Nanobody substitutions against TPRKB

The target is a molluscan TPRKB, a subunit of the EKC/KEOPS complex.

Target sequence: MAAKTINNEIYPDSTITLALFRDVDNTKEIRQCVMDGQFEAAILKSSMIVDPFQVVIAANKAVHQSRVTKTMTKNVHTEILYNLSPTKNISDSFRKFGAGDNDTSVFIAIIDDADHKTFNIVKKTVNGKLVDVNEVSELTDLVAVKKIYKLTDEEMKRSPLDSIVTRIAAKDIMTV

Starting nanobody sequence: EVQLVESGGGLVQAGGSLRLSCVASGIRVRTASLAWYRQPPGNERDWVATILGENLQYADSVKGRFTVSRDNAKNTLYLQMNSLEPEDTATYYCWDDFRFIWGQGTLVTVSS

The site centres on a target helix carrying Ile90, Ser91, Asp92, Phe94 and Arg95, with loops on either side. It also takes in Arg31, Gln32 and Met35 on another helix, the loop from Met72 to Lys74, and nearby Thr78. Numbering is sequential along each chain and follows no antibody scheme. All structures and binding effects here come from computation, not measurement. Each round builds on the baseline, the best design so far, and is compared with it.

Round 1 makes F98A in CDR3, where Phe98 rests against target Met35 and Phe94. Predicted affinity drops far below the baseline. Ala98 still touches Met35, and its backbone hydrogen bonds to target Arg31, but the Phe94 contact is gone. A methyl group is probably too small to cover this hydrophobic patch.

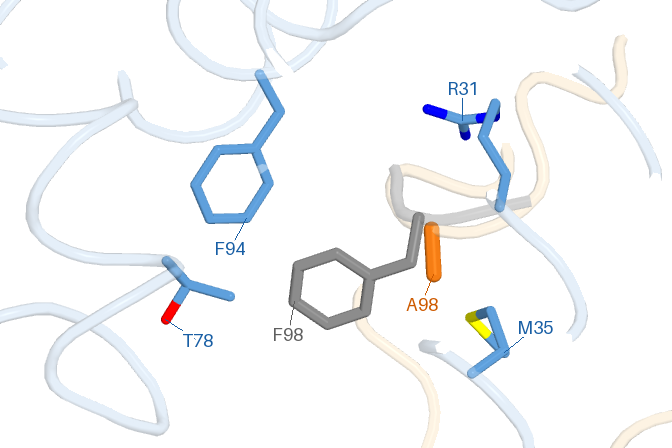
F98A beside target Arg31, Met35, Thr78 and Phe94, with the old side chain gray, the new one orange and target residues blue. These views use one predicted model apiece and draw its polar contacts as dashes; the discussion ignores those that don't recur across predictions.

Round 2 pairs A35G in CDR1 with L52T in CDR2. Binder Ala35 grazes target Ser91, and Leu52 lies against target Ile90. The pair is predicted to impair binding severely, and no reliable bound arrangement emerges. Both substitutions remove nonpolar surface and glycine may loosen the backbone, but their effects cannot be separated.

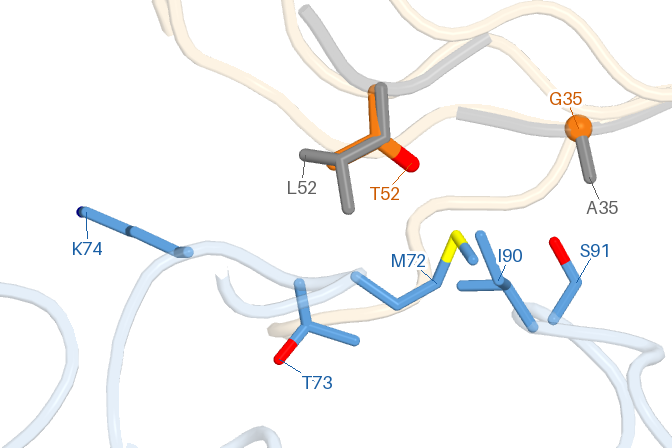
A35G and L52T, overlaid on the earlier pose near target Met72, Thr73, Ile90 and Ser91.

Round 3 tries D97K in CDR3. Asp97 hydrogen bonds to target Ser91 and fits against both it and Phe94. With lysine introduced, modelled affinity falls sharply, and the binder cannot be placed with confidence. A long, positive side chain probably cannot replace a compact hydrogen bond acceptor here.

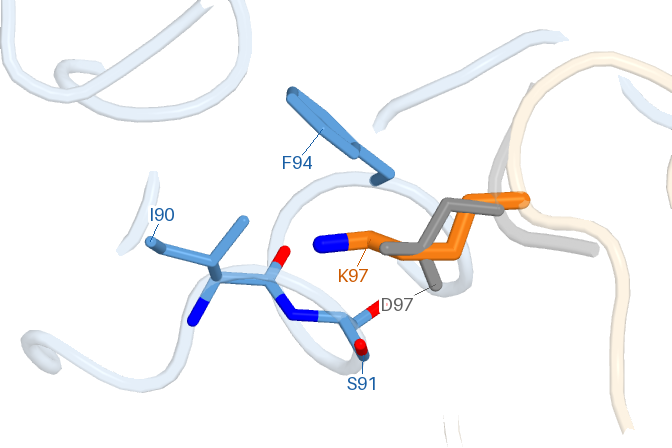
D97K, overlaid on the earlier pose near target Ile90, Ser91 and Phe94.

Round 4 makes D97G, removing the side chain that meets target Ser91 and Phe94. This is expected to lower affinity greatly, and the complex is left uncertain. Glycine adds no bulk, which suggests that the aspartate's own interactions matter.

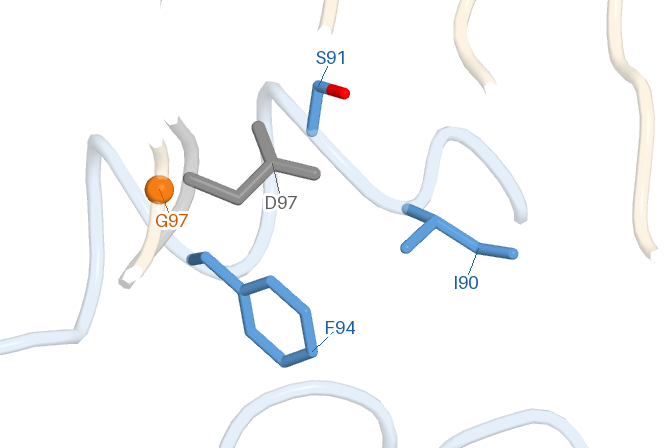
D97G, overlaid on the earlier pose near target Ile90, Ser91 and Phe94.

Round 5 tests R99S in CDR3, where Arg99 leans on target Met35. The binder bearing it is predicted to engage the target more tightly than the baseline does. Ser99 also touches Met35, so the contacts do not explain the gain. Removing a flexible positive side chain near target Arg31 may help. R99S joins the baseline.

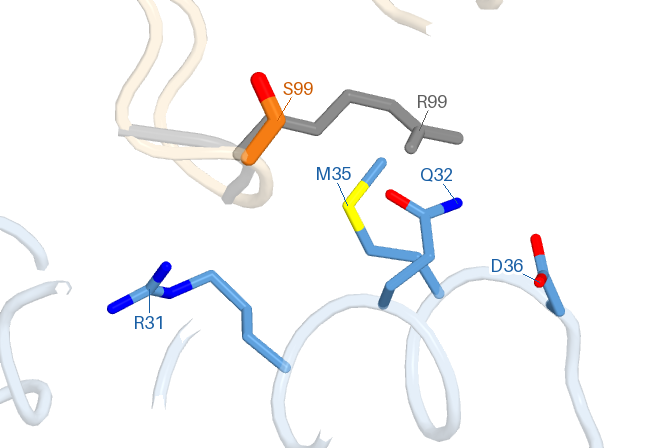
R99S with target Arg31, Gln32, Met35 and Asp36.

Round 6 combines L52I and Q57W in CDR2. Leu52 touches target Thr73 and Ile90, while Gln57 lies against Ile90 and hydrogen bonds to the target backbone at Lys88 and Ile90. Computed affinity is much diminished. The binder adopts a different pose, with Ile52 against target Asn60 and Trp57 against target Ile6, Phe53 and Val56. Losing glutamine's backbone bonds may release the original site, although neither substitution is tested alone.

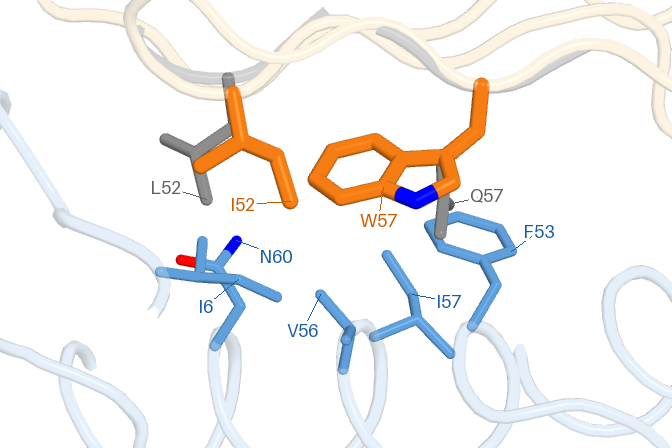
L52I and Q57W near target Ile6, Phe53, Val56 and Asn60, with the old binder overlaid on the new pose.

Round 7 introduces F100I in CDR3. Phe100 sits among target Arg31, Phe94, Arg95, Gly98 and Gly100. The substitution badly impairs predicted binding and yields no trustworthy pose. Isoleucine is shorter and branches next to the backbone, so it may fit this space poorly despite being hydrophobic.

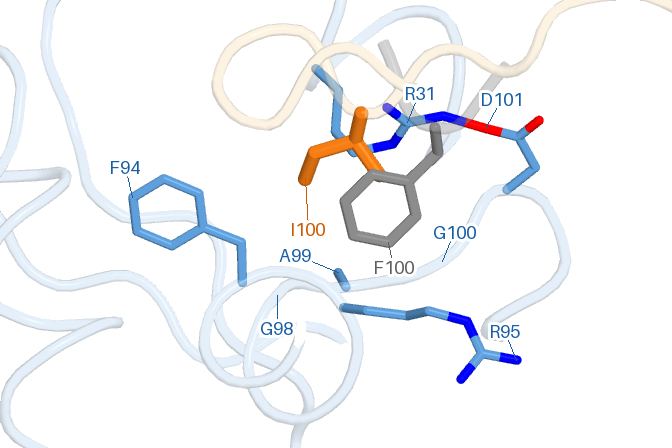
F100I with target Arg31, Phe94, Arg95, Gly98 and Gly100.

Round 8 makes L52W, enlarging the leucine that meets target Thr73 and Ile90. With tryptophan in place, computed affinity falls steeply. Trp52 lies along target Met72, Thr73 and Lys74 and gives up Ile90. The rigid ring may crowd this loop, so touching more of it need not help.

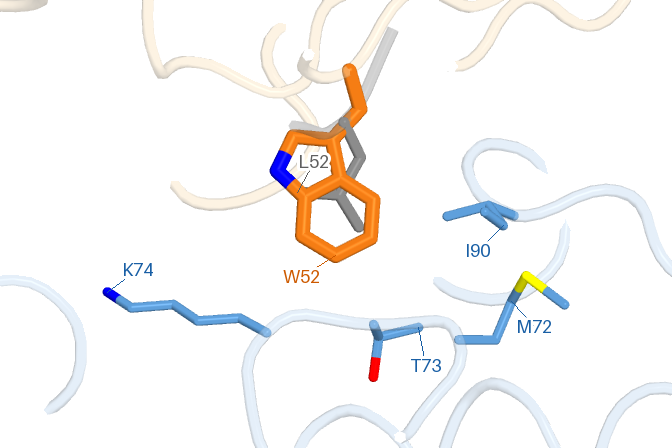
L52W with target Met72, Thr73, Lys74 and Ile90.

Round 9 tries I27P in CDR1, where Ile27 only brushes target Met35. The substitution is expected to lower affinity by a wide margin, and the binder's position becomes uncertain. So light a contact hardly explains the loss. Proline restricts the backbone and lacks an amide hydrogen, so it may distort the loop.

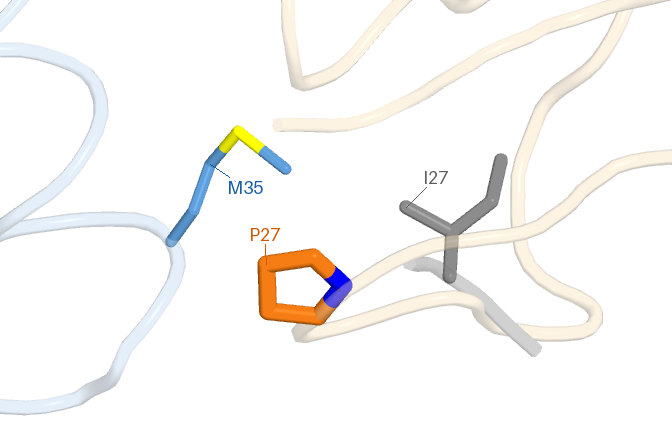
I27P, overlaid on the earlier pose near target Met35.

Round 10 tests T50V in CDR2. Thr50 both hydrogen bonds to target Ser91 and nestles against it. The variant is modelled as binding far less tightly than the baseline, with no dependable pose. Valine has nearly the same shape but no hydroxyl, which points to the hydrogen bond as the important loss.

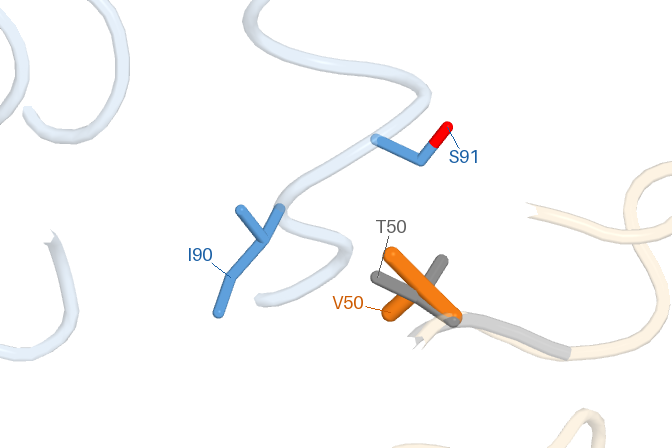
T50V with target Ile90 and Ser91.

Round 11 makes D97E, lengthening the acid that contacts target Ser91 and Phe94. Predicted affinity ends well below the baseline, and no convincing complex forms in the model. The charge is unchanged, so the extra methylene probably carries the carboxylate out of position.

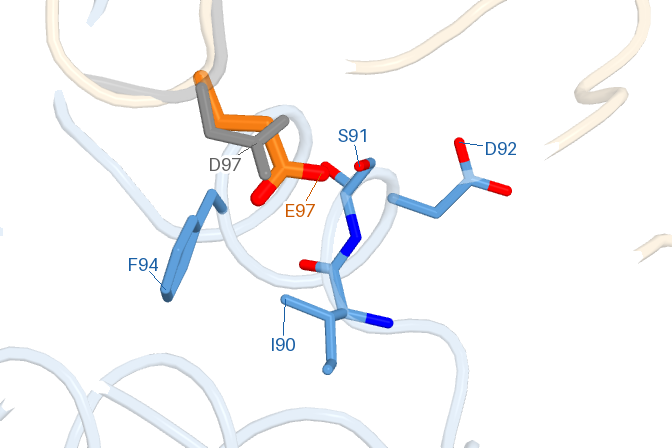
D97E, overlaid on the earlier pose near target Ile90, Ser91, Asp92 and Phe94.

Round 12 introduces N55K in CDR2, where Asn55 hydrogen bonds to the backbone of target Met72. The substitution improves predicted binding. Lys55 trades that bond for packing against Met72, and binder Tyr37 gains a hydrogen bond to the backbone of target Asp92. Lysine's long aliphatic stem may suit methionine, or the whole binder may seat a little differently. N55K is carried forward with R99S.

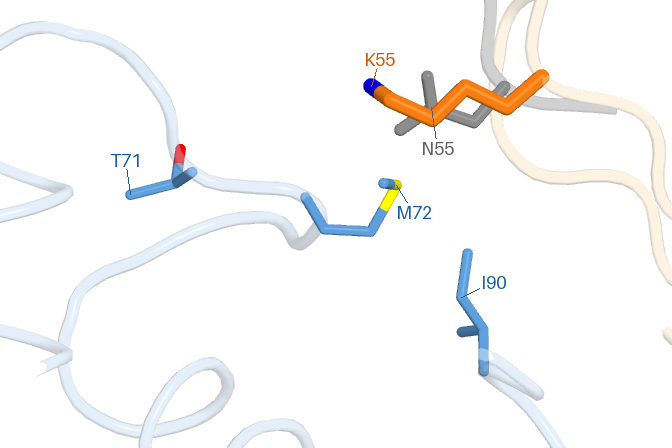
N55K with target Thr71, Met72 and Ile90.

Round 13 combines F98Y and F100M. In the baseline, Phe98 touches target Met35, Lys74 and Phe94, and Phe100 touches target Arg31, Phe94, Arg95, Gly98 and Gly100. With both introduced, modelled affinity rises. Tyr98 keeps the ring's partners, adds target Thr78 and hydrogen bonds to the Lys74 backbone. Met100 meets target Arg31, Gly98 and Ala99, while binder Leu52 eases away from target Ile90. The tyrosine hydroxyl may anchor the ring, and flexible, unbranched methionine may fit where isoleucine does not. Neither can be credited separately, and both enter the baseline.

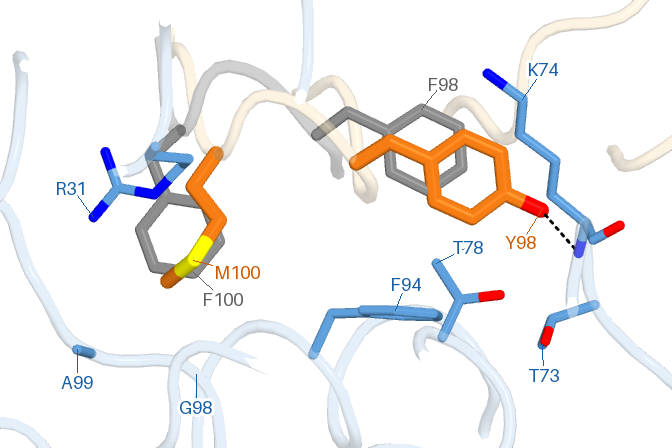
F98Y and F100M with target Arg31, Lys74, Thr78, Phe94, Gly98 and Ala99.

Round 14 tries T50S, taking a methyl group off the threonine that bonds to and presses against target Ser91. This is expected to weaken binding markedly. Ser50 keeps the hydrogen bond but loses the packing. Read alongside T50V, this suggests that both groups are needed, with the methyl filling space and perhaps orienting the hydroxyl.

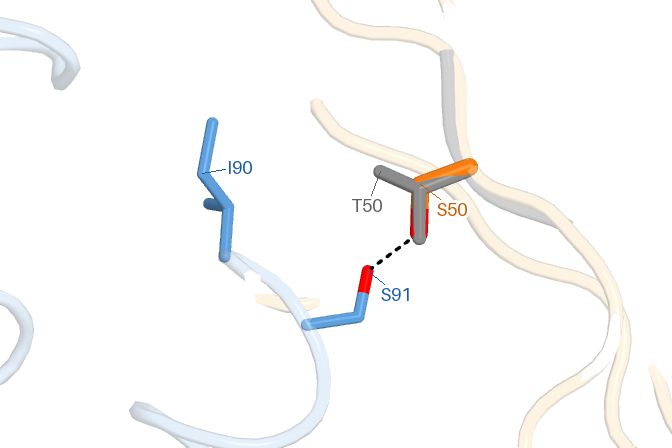
T50S with target Ile90 and Ser91.

Round 15 pairs L52E with D97E. Leu52 now only skims target Met72, Thr73 and Ile90, while Asp97 still holds target Ser91 and Phe94. This binder is predicted to engage far less tightly than the baseline, and its placement is unresolved. D97E is damaging alone in round 11 and could account for the loss, so the effect of an acid at position 52 remains unknown.

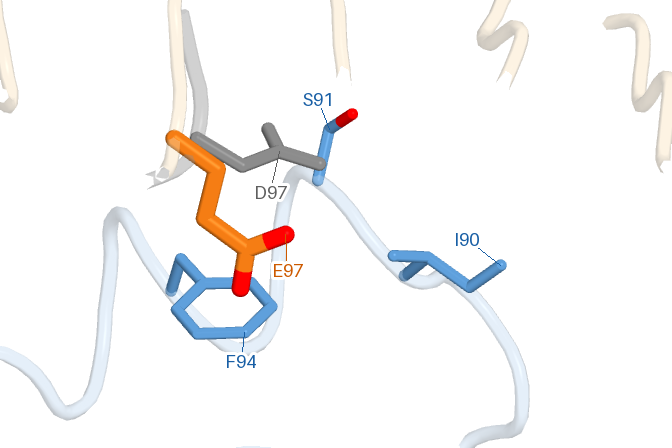
D97E, overlaid on the earlier pose near target Ile90, Ser91 and Phe94.

Round 16 repeats D97K on the updated baseline, where Asp97 has the same contacts with target Ser91 and Phe94. Computed affinity is again greatly diminished, without a credible pose. The gains elsewhere apparently cannot make up for replacing this aspartate.

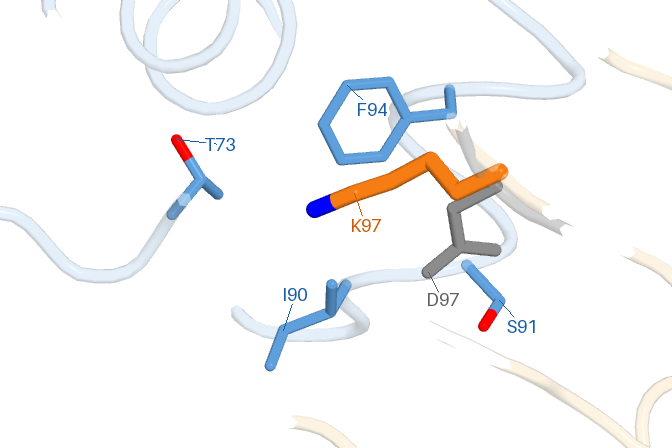
D97K, overlaid on the earlier pose near target Thr73, Ile90, Ser91 and Phe94.

The best design overall comes from round 13 and carries N55K, F98Y, R99S and F100M. It is predicted to bind far better than the starting nanobody, and its interface is modelled with confidence.

Final sequence: EVQLVESGGGLVQAGGSLRLSCVASGIRVRTASLAWYRQPPGNERDWVATILGEKLQYADSVKGRFTVSRDNAKNTLYLQMNSLEPEDTATYYCWDDYSMIWGQGTLVTVSS

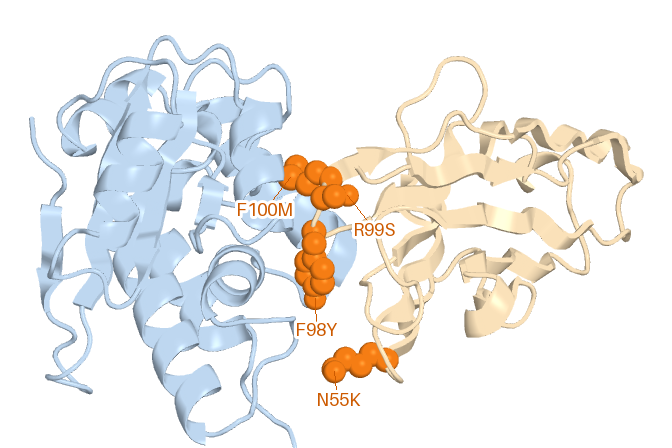
The whole final complex, with the target pale blue, the binder pale orange and side chains that differ from the start as orange spheres.

The predictions favor a binder that meets target Ser91 with short, precisely shaped polar side chains: Thr50, with both its hydroxyl and methyl, and Asp97. Around them, binder Gln57 bonds to the target backbone at Lys88 and Ile90. In the framework, Tyr37 bonds to target Asp92, Trp47 covers target Asn89, and Tyr37 and Trp102 join CDR3's Trp95 against target Arg95, although these aromatics are never varied.

The target patch around Met35 and Phe94 favors an aromatic ring at binder position 98, with tyrosine doing best in combination with methionine at 100. At the edges, the predictions prefer serine to arginine at binder position 99 and lysine to asparagine at 55. They argue against resizing or reversing the charge of Asp97, removing either group from Thr50, and placing alanine at 98, isoleucine at 100, tryptophan at 52 or proline at 27. The pairs A35G with L52T and L52I with Q57W are also disfavored.